Interviewer: The target is a polyketide cyclase from Pseudonocardiaceae: MPRDSYRFRNVWTVRARADRVFAALVDVEGYPAWWPDVRAVRRIDGDSGDVLVRAVLPVALWLRLKRADEDPVAGRMRVAISGDLEGYSRAHLTQDGDVTVVRIDQDVELCKRSLLPFESLLRPVLRANHGAMMWRGQRGLRRHLA

The starting design is a 65-residue minibinder: DEEFKELLEESKEKVKEHSDNEKLMEEFLKILEEFLEVVEDDEEMAKFVKRLIKFVKKELKKLRQ

Co-folded model of the target and the binder:
Amino acid sequence: MPRDSYRFRNVWTVRARADRVFAALVDVEGYPAWWPDVRAVRRIDGDSGDVLVRAVLPVALWLRLKRADEDPVAGRMRVAISGDLEGYSRAHLTQDGDVTVVRIDQDVELCKRSLLPFESLLRPVLRANHGAMMWRGQRGLRRHLA
Amino acid sequence: DEEFKELLEESKEKVKEHSDNEKLMEEFLKILEEFLEVVEDDEEMAKFVKRLIKFVKKELKKLRQ
Repeated sequence: MPRDSYRFRNVWTVRARADRVFAALVDVEGYPAWWPDVRAVRRIDGDSGDVLVRAVLPVALWLRLKRADEDPVAGRMRVAISGDLEGYSRAHLTQDGDVTVVRIDQDVELCKRSLLPFESLLRPVLRANHGAMMWRGQRGLRRHLA
Repeated sequence: DEEFKELLEESKEKVKEHSDNEKLMEEFLKILEEFLEVVEDDEEMAKFVKRLIKFVKKELKKLRQ
């Protein structure tokens, strides 16, 4: 059986201009300043970096993020994810008055070997944790750009 | 909040599906207890994890009787 995938959709609203929101989202090295669940970022090169996500301890997730697409005019970006998760994250930004609406789609598989024997038991826990992490991300970005 | 309630019920159902496997349940409980330390500053997530820990302990007690 292939590993189960996780598909997430989130909508963030941020009271800031779309170009500011886009700039913050593509600046992955800046994430630890406003997104509590992103604990460390190490740049590998201009398009990629390693990220430690602590929202799932005792099992740390080490992710490698690589820029796939960035289109600031269209307000679209995509990041390939590898490592302890495999897949991608996409965002589409639209301006609605004073508010930027960020539609975030993620499709990832869990690849951390120490968790795989427990994946069925962990699935709803990991989904709950992802929701909490995204809520904190939205709150953090709102404060960061206020 | 309602989403957390739904996910908690789903988690309990998954635990029941594995409730006859004592070793797996013990290892899962250990993971949950360590996870609680990580999320203790998130009130809603901590509540979720604590309730699930309590449920797993209840199932383990039944199994050992």

How does it sit?

Designer: Its three helices cover a largely hydrophobic helical stretch of the target, from F118 to N129, and the neighbouring loop at R54 to P58. Binder L24, F28, I31, F35, M45 and F48 supply nonpolar contacts, while E10 and D42 form salt bridges with target R127 and R136. Every structure and outcome here is predicted, not measured.

Interviewer: What does E34I do, in the binder's second helix?

Designer: Predicted affinity is far lower. E34 lies against target P58, and the variant has no reliable placement. Isoleucine might seem a good neighbour for proline, so that contact alone doesn't explain the result.

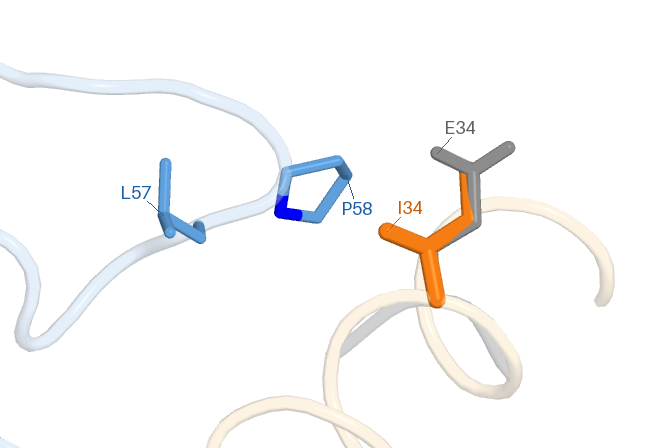
E34I overlaid on the earlier pose near target L57 and P58, with the old side chain gray, the new orange and the target blue. Only one of the repeated predictions is pictured each time, with dashes for its possible hydrogen bonds; only those that persist from model to model count as bonds in the text.

Interviewer: And I31T, in the same helix?

Designer: It is expected to be a much weaker binder. I31 touches target F118, and with threonine the binding mode becomes uncertain. A smaller, polar side chain probably covers that aromatic ring poorly.

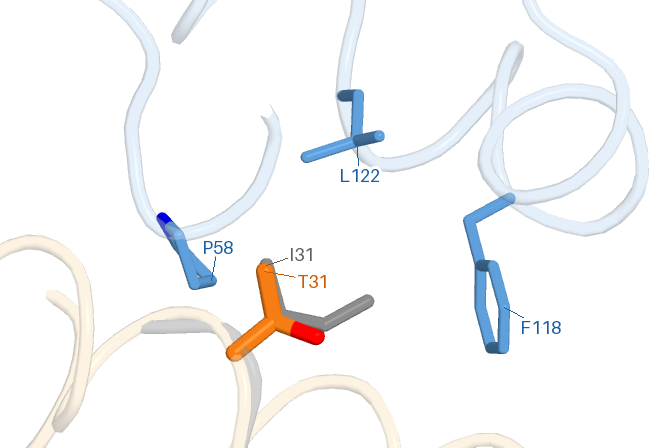
I31T overlaid on the earlier pose near target P58, F118 and L122.

Interviewer: What about L24K with F28E?

Designer: The pair is predicted to be strongly deleterious, leaving no dependable pose. Binder L24 and F28 together cover target F118, L121 and L122. Burying charges there is likely costly, though either change could be responsible.

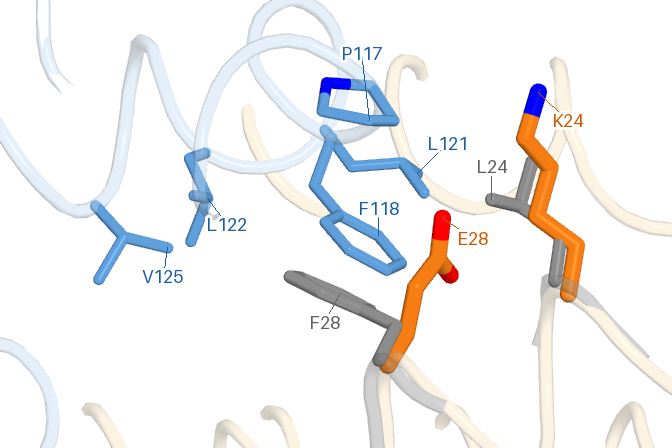
L24K and F28E overlaid on the earlier pose near target F118, L121 and L122.

Interviewer: How do I31M and M45L fare?

Designer: They come out ahead in the prediction, and this variant becomes the template. M31 keeps target F118 and also reaches V56 and L122, plausibly because methionine is longer and more flexible. L45, in the third helix, retains the contacts with target A128 and N129, and binder F4 now meets A128. The credit belongs to the pair.

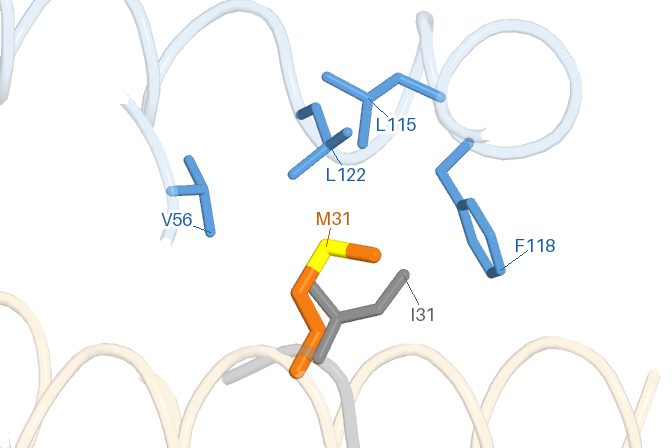
I31M beside target V56, F118 and L122.

Interviewer: What if that template takes F28L and E34K?

Designer: They are expected to reduce affinity sharply, and no placement is convincing. Leucine offers less surface to target L121 and L122 than phenylalanine, while lysine reverses the charge beside P58. Their effects can't be separated.

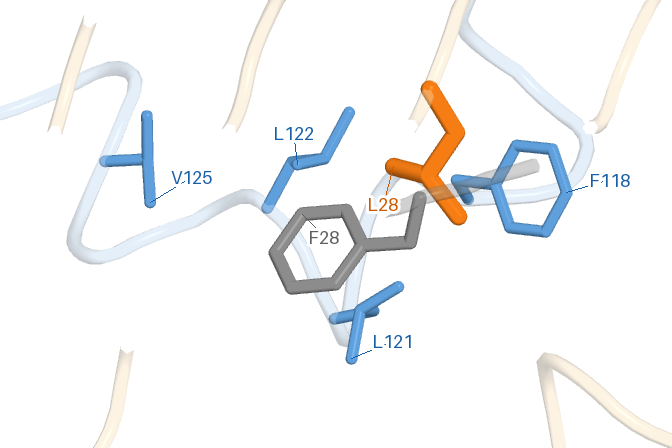
F28L beside target L121 and L122.

Interviewer: And F35I with V38L?

Designer: That variant falls far behind in the prediction. In the template, F35 spans target V56, V125 and N129, and position 38 sits by the target loop. The variant's pose is unresolved, but isoleucine may be too short to bridge loop and helix.

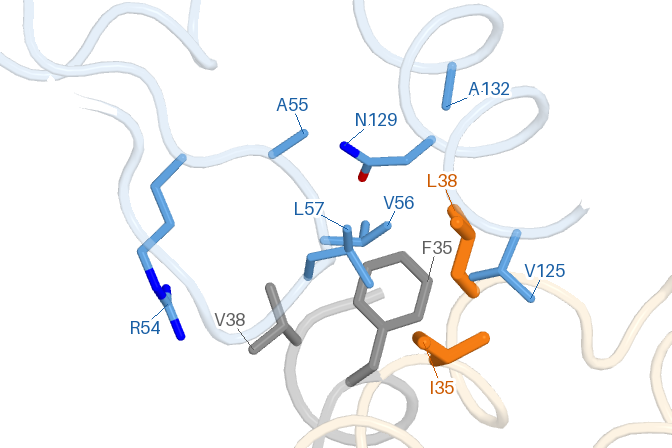
F35I and V38L near target R54, V56, L57, V125 and N129.

Interviewer: What happens with K14E and F48K?

Designer: Predicted affinity drops steeply, with no trustworthy arrangement. K14, in the first helix, lies along target S120 and L121, while F48, in the third, covers V125 and A128. Replacing that ring with a charge could be costly, as could the charge reversal at 14.

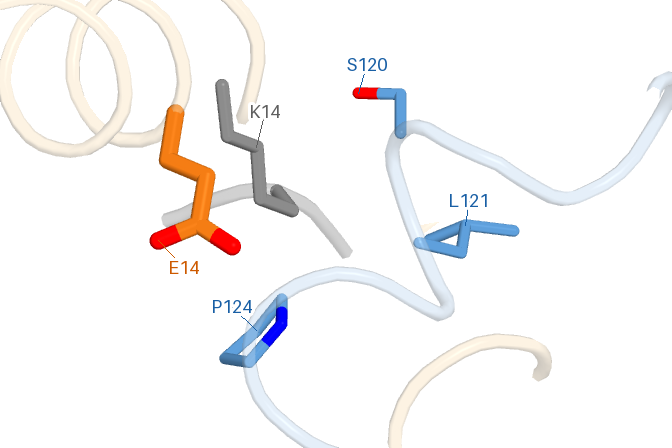
K14E overlaid on the earlier pose near target S120 and L121.

Interviewer: What about F35Y alone?

Designer: It is predicted to be beneficial and joins the template. Tyrosine keeps the ring against target V56, V125 and N129 and adds a hydrogen bond to N129. The hydroxyl is the only chemical difference, so that bond is the likely reason.

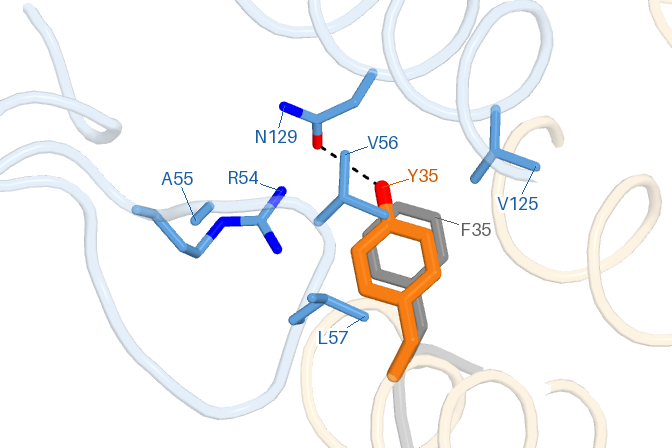
F35Y beside target V56, V125 and N129.

Interviewer: And F28Y with L45H?

Designer: This is expected to be a far weaker binder, without a settled pose. Binder F28 faces target L121 and L122, which offer a hydroxyl no side-chain partner. Histidine also brings polarity beside target A128, so the cause remains open.

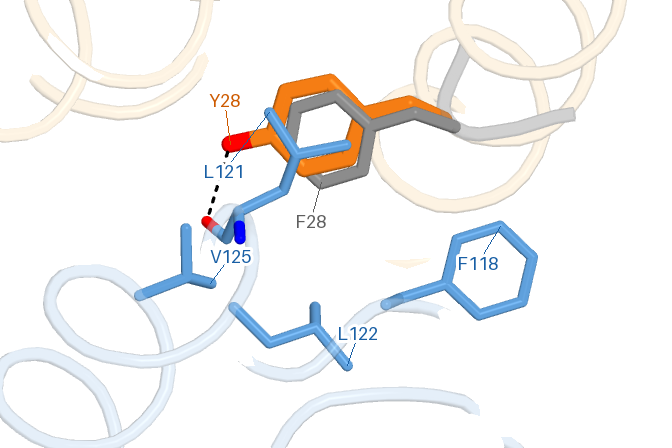
F28Y beside target L121 and L122.

Interviewer: How about K14R and V38E?

Designer: Together they are expected to enhance affinity, and both are carried forward. Where K14 touches target L121, R14 hydrogen-bonds to the backbone and side chain of S120 and lies against R123 and P124. Those bonds may outweigh the like charge of R123. V38 only grazes target R54, whereas E38 rests on L57, so either change may contribute.

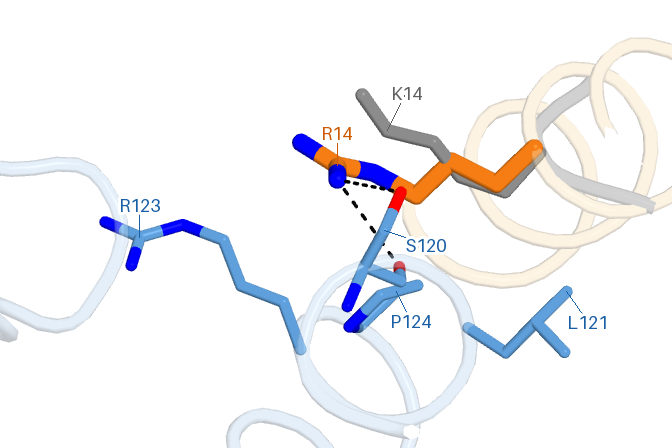
K14R beside target S120, R123 and P124.

Interviewer: What do E17S and Y35F do?

Designer: Predicted affinity is lower. Binder position 17 has no lasting target contact either way. F35 keeps the ring contacts and adds target L57, but loses the hydrogen bond to N129. That fits the earlier preference for tyrosine, although E17S could matter indirectly.

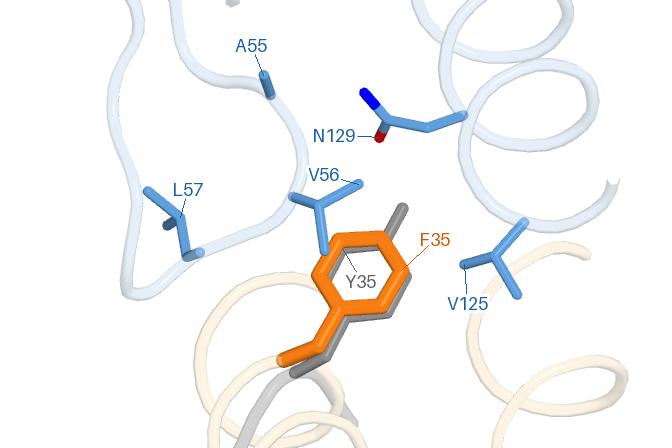
Y35F beside target V56, L57, V125 and N129.

Interviewer: And Y35M with D42E?

Designer: They come out behind in the prediction. M35 touches target V56, L57 and V125 but leaves N129. In the binder loop, D42's salt bridge to target R136 disappears, and E42 merely brushes W135. Binder F4 and L45 also lose target A128, and contacts gained by R14, V15 and F28 apparently don't compensate.

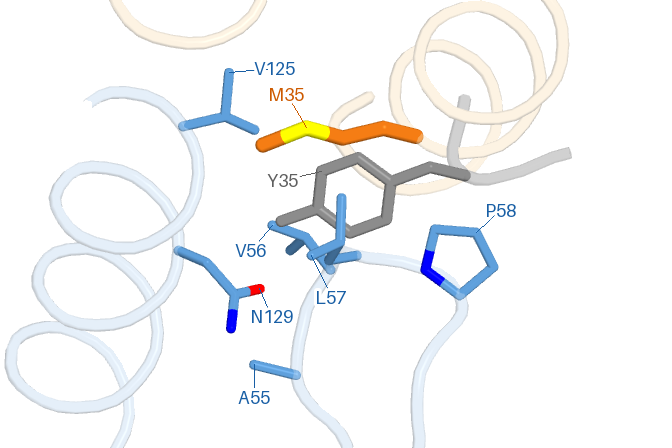
Y35M near target V56, L57, V125 and N129.

Interviewer: What about S11F and E38H?

Designer: The combination is predicted to be highly deleterious. In the first helix, S11 touches target P124, and F11 extends to V125, while binder F48 loses V125. H38 trades the contact with target L57 for a backbone hydrogen bond to R54. The new ring may crowd F48, but the contacts don't clearly explain so large a loss.

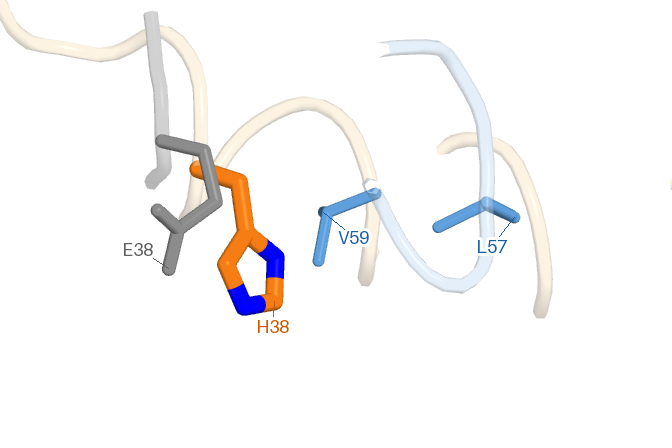
E38H near target L57 and V59.

Interviewer: How do L24H and D42F compare with the template?

Designer: They are expected to reduce affinity. H24 keeps target F118 and L121 and adds a hydrogen bond to the backbone of P117. F42, however, scarcely reaches target R136 and cannot form a salt bridge. Losing that charge pair may outweigh the new bond, or histidine may suit the hydrophobic patch less well.

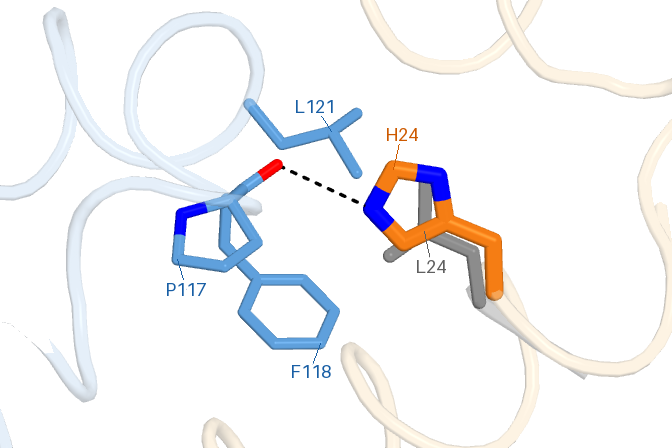
L24H beside target P117, F118 and L121.

Interviewer: And Y35D with L52K?

Designer: Predicted affinity is much lower, and the pose is uncertain. Aspartate removes the ring and puts a charge near target V56 and V125. Binder L52 only skims V125, but lysine there might disturb the binder's own core.

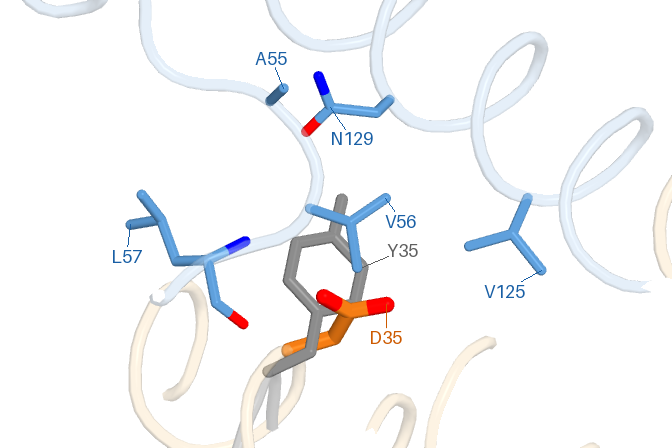
Y35D overlaid on the earlier pose near target V56, V125 and N129.

Interviewer: What do M31I and L45I give?

Designer: The variant is expected to be a weaker binder. I31 keeps target F118 and picks up P58, but gives up V56 and L122. Position 45 touches target A128 either way. Methionine's reach again looks useful, though isoleucine's lower helix propensity could matter at both positions.

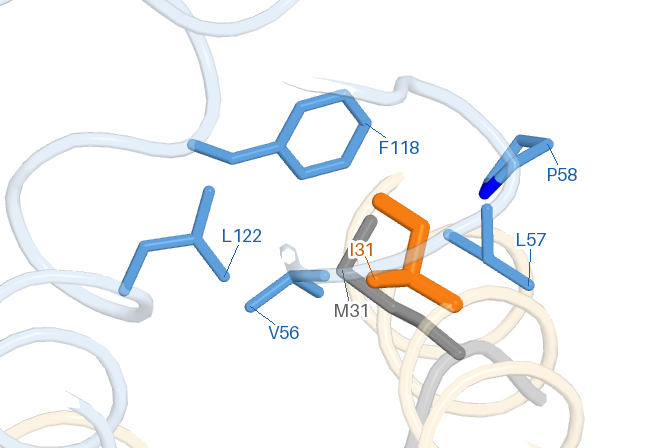
M31I near target V56, P58, F118 and L122.

Interviewer: And E3F with S11G, in the first helix?

Designer: The pair comes out ahead in the prediction and is kept. E3 has no persistent target contact, whereas F3 lies on A128 and G131, whose small size probably leaves room for a ring. G11 has only a faint contact with target P124, which may let the helices settle closer. Binder F28 and L32 gain target V125, while E34 loses P58. Neither change is isolated.

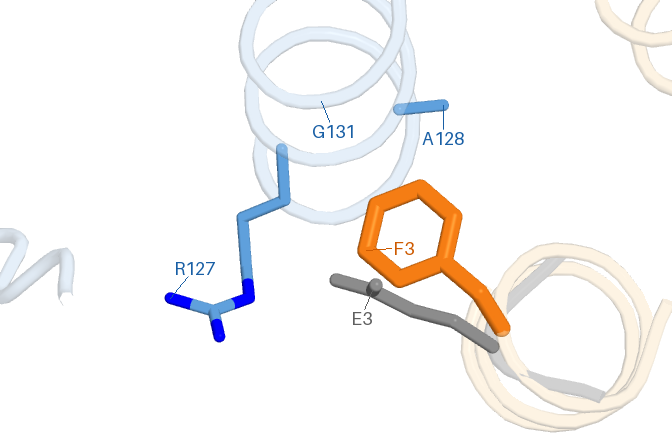
E3F beside target A128 and G131.

Interviewer: Which design is best overall?

Designer: That last variant, with a confidently modelled interface and much higher predicted affinity than the start. It carries E3F, S11G, K14R, I31M, F35Y, V38E and M45L: DEFFKELLEEGKERVKEHSDNEKLMEEFLKMLEEYLEEVEDDEELAKFVKRLIKFVKKELKKLRQ

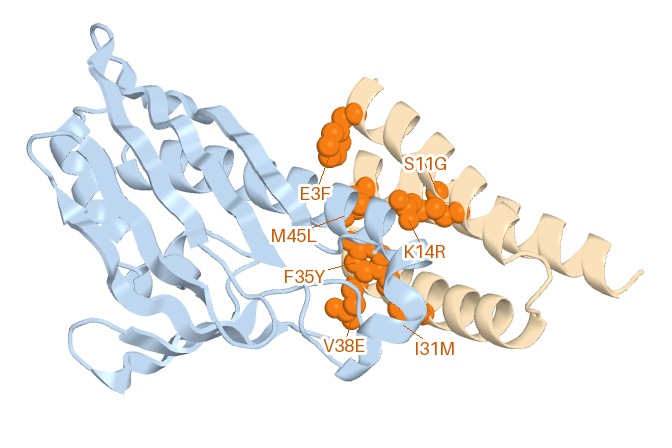
The final complex, with the target pale blue, the binder pale orange and the changed side chains as orange spheres.

Interviewer: So what does this target want from a binder?

Designer: The predictions favor nonpolar cover for target F118, L121, L122 and V125, supplied by binder L24, F28, M31, L32 and F48. Position 31 seems to need reach, and position 35 a ring with a hydroxyl for target N129. Around target A128, they favor binder F3, F4, L7 and L45, with a small residue at 11 facing P124. At the edges, the preferred designs pair R14 with target S120, E38 with the R54 to L57 loop, and D42 with R136.

They disfavor charged or small polar side chains in the hydrophobic centre, loss of the ring at 28 or 35, and replacement of E34 or D42. Most of these lessons come from paired changes, so the clearest single-position evidence is for tyrosine at 35, against threonine at 31 and against isoleucine at 34.